# Designing a minibinder against glutathione S-transferase GST-6.0

The target is glutathione S-transferase GST-6.0 from Betaproteobacteria.

Target sequence: MYTLYYSPGSVSMVTHMVLEELGVPFEAVKVNLEKKAHHEPAYLKINPKAKVPSLGTSDGVITESVAILEYLLDKHGDGSLLAQPATVERARTMERMAYLATEIHPLMNRYFHADDYAAEESVQKAVSEFGQAKIVAFFQREDGKLTAPYWSGGTAPNVADFYFAVVARWGRWFKPKSIEMPNIRAFQERMASRPSVQRATAREGNTLFS

Starting binder sequence: SLKEEMLKADLKEAKEVLVRNQQLYAELANILRTGSSPSPEAFEQDKKDLKRTFESIPAVKSYIKDLQEALKAMQ

A model of the two together, with the target as the first chain:
Amino acid sequence: MYTLYYSPGSVSMVTHMVLEELGVPFEAVKVNLEKKAHHEPAYLKINPKAKVPSLGTSDGVITESVAILEYLLDKHGDGSLLAQPATVERARTMERMAYLATEIHPLMNRYFHADDYAAEESVQKAVSEFGQAKIVAFFQREDGKLTAPYWSGGTAPNVADFYFAVVARWGRWFKPKSIEMPNIRAFQERMASRPSVQRATAREGNTLFS
Amino acid sequence: SLKEEMLKADLKEAKEVLVRNQQLYAELANILRTGSSPSPEAFEQDKKDLKRTFESIPAVKSYIKDLQEALKAMQ
Repeated sequence: MYTLYYSPGSVSMVTHMVLEELGVPFEAVKVNLEKKAHHEPAYLKINPKAKVPSLGTSDGVITESVAILEYLLDKHGDGSLLAQPATVERARTMERMAYLATEIHPLMNRYFHADDYAAEESVQKAVSEFGQAKIVAFFQREDGKLTAPYWSGGTAPNVADFYFAVVARWGRWFKPKSIEMPNIRAFQERMASRPSVQRATAREGNTLFS
Repeated sequence: SLKEEMLKADLKEAKEVLVRNQQLYAELANILRTGSSPSPEAFEQDKKDLKRTFESIPAVKSYIKDLQEALKAMQ
């Protein structure tokens, strides 16, 4: 029995969707980021980094999306979402997830949380505009490269596609919107049709669009 | 502000999802009540979907309340 600590619409959506794909038993516990519940002592005992997701297991709490996803898929997966360790296929999947986690997600933070980078409003605006420009360029580049049904390059999704779907959903706030770019839109529709995604978004109160 | 616009959009989305969940619950309940599932496999899936949909409704209502409180605190 797992416990997923999540916030609707955050990167925790990826873990939420993968738990539904695996069909393993879990309890979903909402962390109200709007009321700063992630900074409260009760949550800091679970994850002192004050972030979601966190995965409660019988052996302790695992944090960081990439680590949680690898753990869950190695333990419960059938190889379809994450290939065997020590293969180039595994390395390519981890490469895609690491790119999203270390390069793209921090650019989103520059846009959505510019005040974390500077105190002065004029500097905050410059940080936000820089983040937006880089993110739009990323989506335009990825849309142009996306010739397969899935962002990972195959005719079936792997875990990196679930991660990219959440990132693409965040792109709904930019101009041009990621989810209105033709190849990303077609990809997003394929991901949204999955029962696992439908179950997760039904609980979160959202969609892969908006 | 951007934060306020995002909360308003999220609230609209959550309300639409709540309506969809309530409609799906009613449809699944009717299918099961009338024996209208097209196969035994579909019947078992419809039962699972009914249970999940029922449980999702209070989760989304709680989220809507959180969003409404956050918007009120900003206004």

All structures and binding effects here are model predictions, and experiments might show otherwise.

## Charged contacts on both helices

Problem: Where does the E69Y design land relative to the starting binder, the first incumbent?

Solution: Far below it in predicted binding. Glu69, on binder helix 2, forms a salt bridge with the target's Lys35, whereas the tyrosine design has no reliable placement. The lost charge or the bulky ring may be responsible.

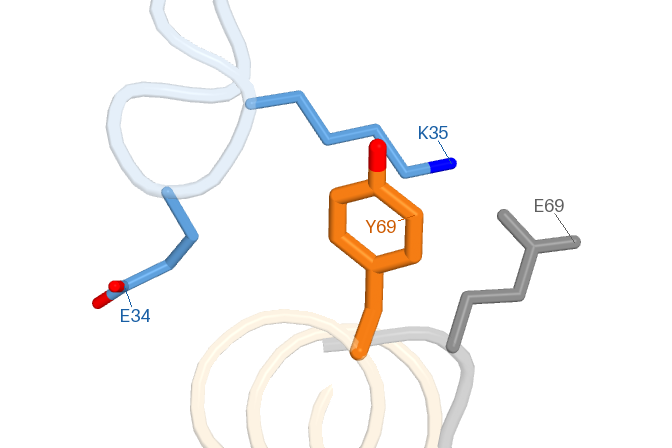
E69Y is shown by the target's Glu34 and Lys35, with the old side chain gray, the new one orange and target residues blue. In every panel, a dashed line is a polar contact in that particular model; a bond that most other predictions lack is treated as absent in the text.

Problem: If D10I and S62A were made, would binding suffer?

Solution: Yes, it is predicted to suffer badly. Asp10 on binder helix 1 pairs with the target's Arg172, while binder Ser62 only grazes the target's Lys30. No convincing complex forms after the swaps. Isoleucine cannot keep the salt bridge, making it the likelier cause, but neither swap is tested alone.

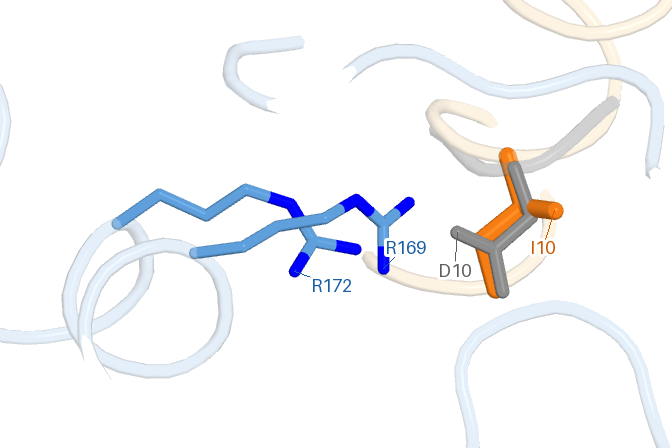
D10I is overlaid on the earlier pose, near the target's Arg169 and Arg172.

## Binder position 63 and the helix ends

Problem: How would A9S with Y63W change the interaction?

Solution: It would weaken it greatly, the model predicts. Binder Ala9 rests on the target's Trp173, and binder Tyr63 lies against the target's Pro8 and Lys30. The new design finds no dependable pose. Serine may be too polar for its aromatic neighbour, or tryptophan too large for its site.

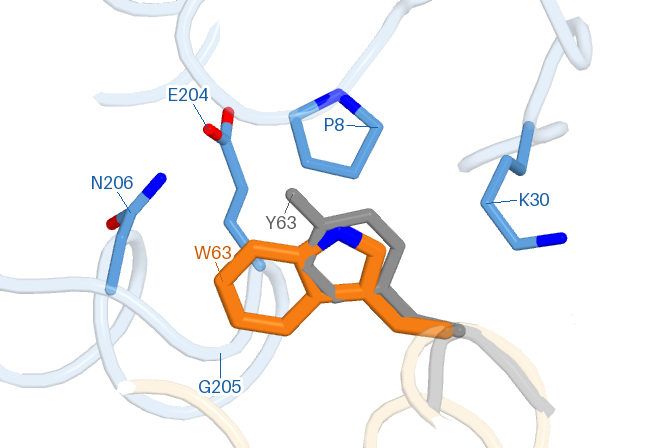
Y63W is overlaid on the earlier pose, among the target's Pro8, Lys30, Glu204, Gly205 and Asn206.

Problem: Is the Y63N design a weaker or stronger partner for the target?

Solution: Stronger, by prediction, and it becomes the incumbent. Asparagine keeps the contact with the target's Pro8, gives up packing on Lys30 and hydrogen bonds to the Glu204 backbone. Binder Val60 now touches the target's Arg203, and binder Ser62 gains a backbone hydrogen bond with Lys30. A small amide seems to let helix 2 settle more snugly.

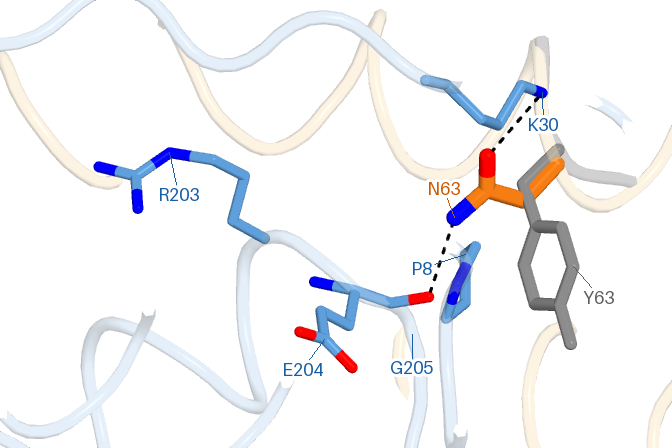
Y63N is shown with the target's Pro8, Lys30, Arg203, Glu204 and Gly205.

Problem: Is the design with L7D and Q23E worse at binding than the incumbent?

Solution: Yes, it is predicted to be far worse. Binder Leu7 brushes the target's Glu34, and binder Gln23 has no lasting partner. With both made acidic, the binder's placement becomes uncertain. Repulsion between Asp7 and Glu34 is plausible, though the swaps cannot be separated.

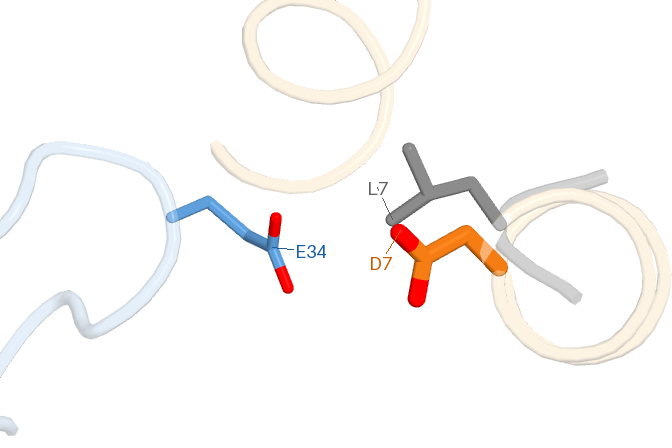
L7D is overlaid on the earlier pose, beside the target's Glu34.

Problem: Where does the N63D design land relative to the incumbent?

Solution: Far below it in modelled binding. Aspartate trades asparagine's contacts with the target's Pro8 and Glu204 for a salt bridge to Lys30. Binder Ser62 loses its hydrogen bonds to that lysine, and binder Val60 leaves the target's Arg203. Aspartate matches asparagine in size but cannot donate a side-chain hydrogen bond, and the new charge pair apparently does not compensate.

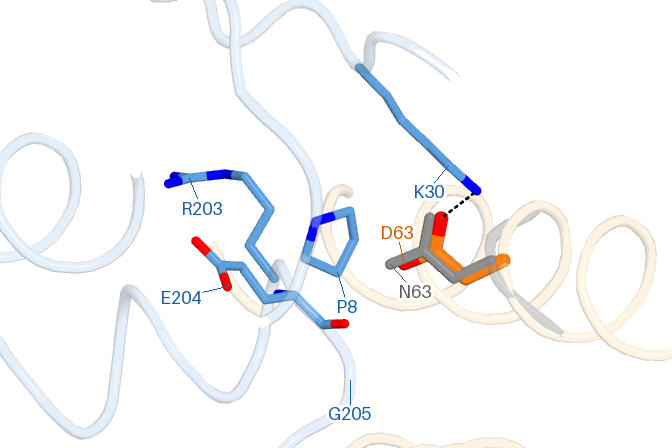
N63D is shown with the target's Pro8, Lys30, Arg203, Glu204 and Gly205.

Problem: If E69D were made, would binding suffer?

Solution: No, it is expected to hold about steady, and the incumbent stays. The shorter acid scarcely reaches the target's Lys35, so the salt bridge itself looks dispensable. Tyrosine's earlier setback may instead reflect bulk or the removal of negative charge.

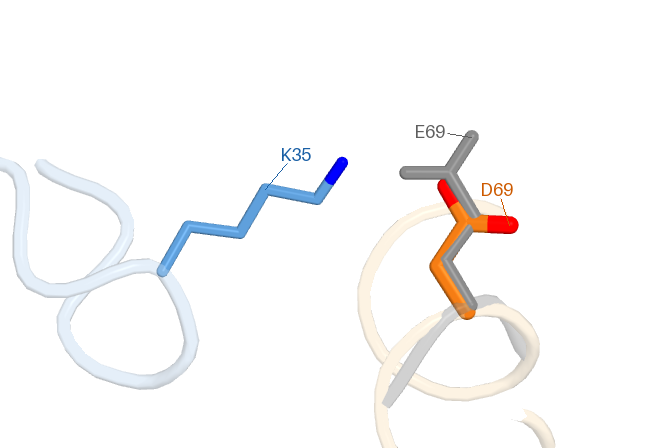
E69D is shown beside the target's Lys35.

## Around the target's Arg203, Gly205 and Trp173

Problem: How would S56N with P58L change the interaction?

Solution: It would strengthen it, the model predicts, and both swaps enter the incumbent. Binder Ser56 merely lies against the target's Arg203, whereas Asn56 hydrogen bonds to it and also touches Ala202. Binder Glu55 gains a salt bridge to Arg203, as Val60 loses contact with it. Position 58 has no steady partner either way, but replacing proline may stabilize helix 2, so either swap could contribute.

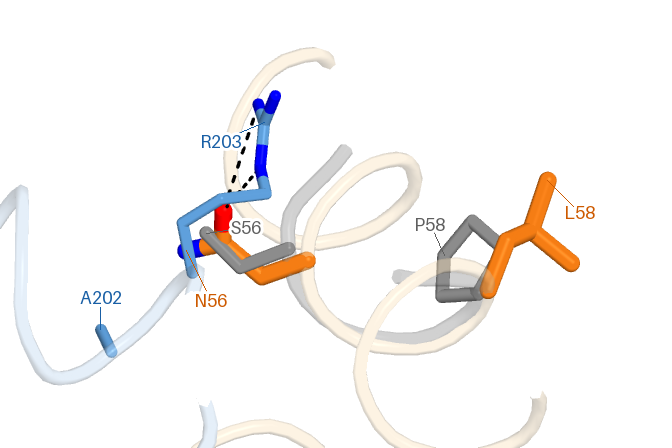
S56N and P58L are shown with the target's Ala202 and Arg203.

Problem: Is the design with M6I and R52H a weaker or stronger partner?

Solution: Weaker, it appears from the prediction. Binder Ile6 touches the target's Phe112 and Trp173, as methionine does. Binder Arg52 bridges to the target's Glu20 and lies against Arg199, despite like charges there and at Arg203, but histidine makes no stable contact. Binder Glu55 and Asn56 also lose their bonds to Arg203. This points toward R52H without clearing M6I.

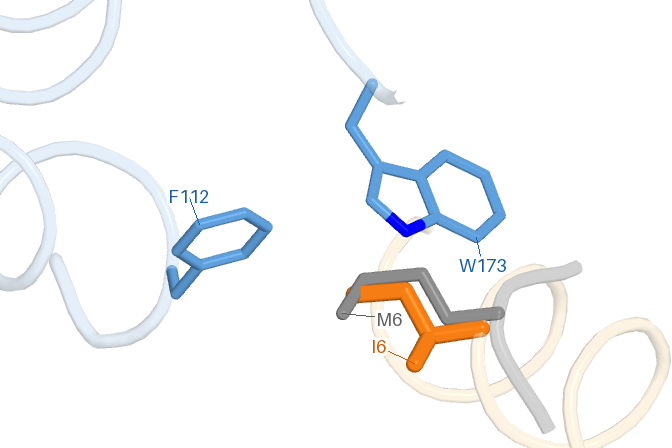
M6I is shown against the target's Phe112 and Trp173.

Problem: Is the A14R design worse at binding than the incumbent?

Solution: Yes, far worse by prediction. Binder Ala14 lightly touches the target's Gly205, and with arginine there the model cannot dock the binder convincingly. The long, positive side chain may crowd this loop or repel the target's nearby Arg169.

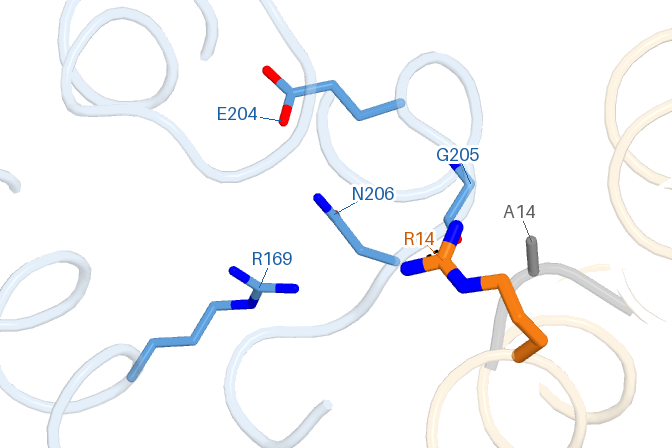
A14R is shown with the target's Arg169, Glu204, Gly205 and Asn206.

Problem: Where does the design with L2Y and A9F land relative to the incumbent?

Solution: Below it in computed binding. Binder position 2 still meets the target's Tyr111, and position 9 still meets Trp173, so the rings find no new partners. Meanwhile, binder Glu55 and Asn56 lose their bonds to the target's Arg203. Extra bulk on helix 1 may shift the whole binder, though which ring matters is unclear.

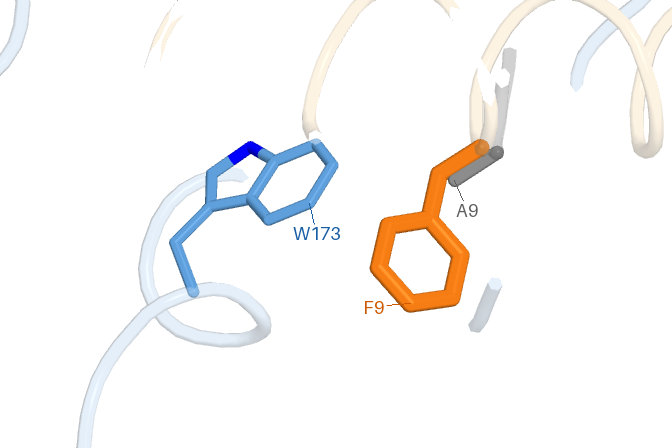
A9F is shown against the target's Trp173.

Problem: If E5K and N63L were made, would binding suffer?

Solution: Yes, severely, according to the model. Binder Glu5 just skims the target's Trp173, while binder Asn63 contacts Pro8 and the Glu204 backbone. The swapped design has no trustworthy pose. Leucine cannot make asparagine's hydrogen bond, but the charge reversal at position 5 may also count.

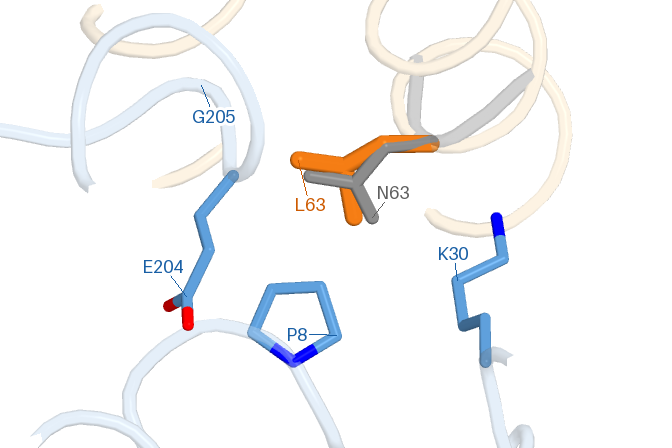
N63L is overlaid on the earlier pose, among the target's Pro8, Lys30, Glu204 and Gly205.

## Along helix 2

Problem: How would N56D change the interaction?

Solution: It likely wouldn't change predicted binding, and the incumbent keeps Asn56. Aspartate still sits against the target's Ala202 and Arg203, turning the hydrogen bond with the arginine into a salt bridge. Unlike position 63, this site seems to accept either an amide or an acid, since both can engage arginine.

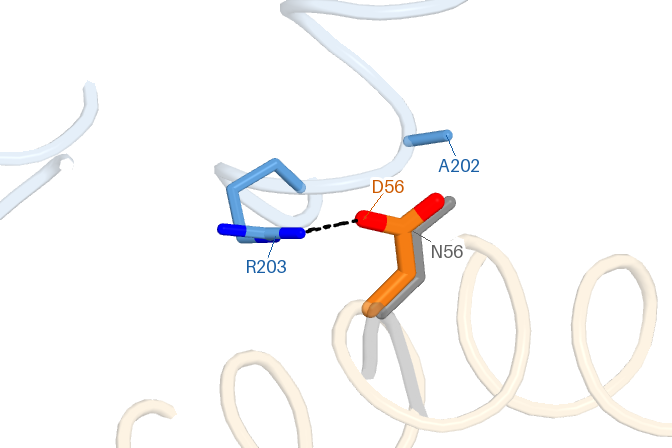
N56D is shown with the target's Ala202 and Arg203.

Problem: Is the V60S design a weaker or stronger partner?

Solution: Weaker, the prediction suggests. Binder Val60 rests on the target's Gly205, whereas serine only grazes Ala202. Binder Glu55 and Asn56 lose their bonds to the target's Arg203, and binder Ser62 loses its bond to Lys30. Valine's nonpolar bulk probably seats the helix so that its polar neighbours line up.

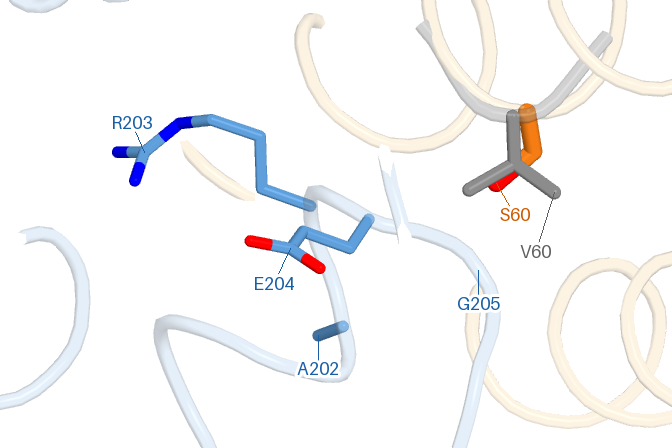
V60S is shown with the target's Ala202, Arg203, Glu204 and Gly205.

Problem: Is the design with N56I and E69Q worse at binding than the incumbent?

Solution: Yes, it is predicted to be much worse. Binder Ile56 keeps the packing on the target's Ala202 and Arg203 but not the hydrogen bond. Binder Gln69 reduces the salt bridge with the target's Lys35 to a hydrogen bond. Binder Glu55 also loses its bridge to Arg203, and binder Asn21 its bond to the Ala202 backbone. Disruption around position 56 may dominate, but the lost charge at 69 could contribute.

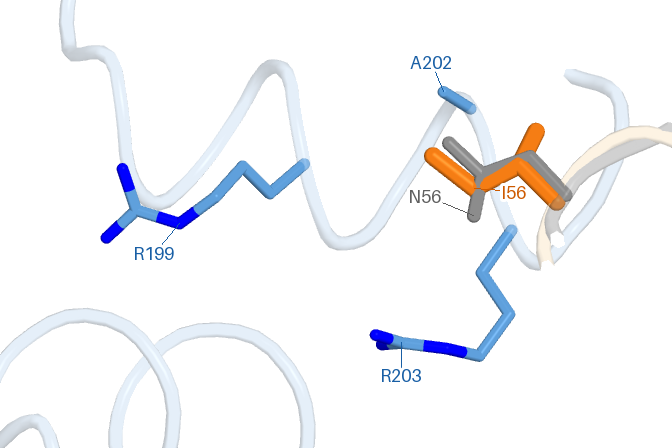
N56I is shown with the target's Arg199, Ala202 and Arg203.

## What the target wants from a binder

The best design carries S56N, P58L and Y63N, and is predicted to bind far better than the start, with a confidently modelled interface.

Final binder sequence: SLKEEMLKADLKEAKEVLVRNQQLYAELANILRTGSSPSPEAFEQDKKDLKRTFENILAVKSNIKDLQEALKAMQ

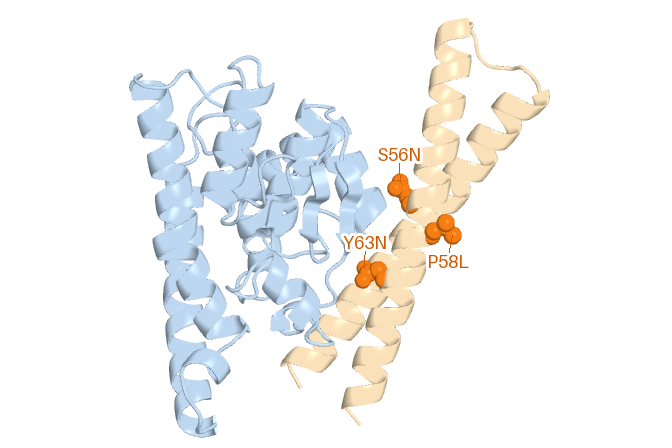
The final complex shows the target in pale blue and the binder in pale orange, with side chains that differ from the start as orange spheres.

On binder helix 2, the predictions favor asparagine at 63, bonding to the target's Glu204 backbone, and nonpolar valine at 60, over Gly205. They favor asparagine or aspartate at 56, joining binder Glu55 at the target's Arg203. Either acid serves at 69. The best design also keeps Arg52 paired with the target's Glu20, and Asp66 with Lys30.

On binder helix 1, the favored design sets nonpolar Leu2, Met6 and Ala9 against the target's Tyr111, Phe112 and Trp173. Binder Asp10 and Glu13 pair with the target's Arg172 and Arg169, while binder Val17 and Asn21 meet Ala202. Positions 13, 17, 21, 55 and 66 are never swapped, so their roles rest on contacts alone.

Among single swaps, the predictions argue against arginine at binder position 14, serine at 60, aspartate at 63 and tyrosine at 69. Paired swaps suggest, less firmly, avoiding an acid at 7, rings at 2 and 9, histidine at 52, and nonpolar replacements at 10, 56 and 63.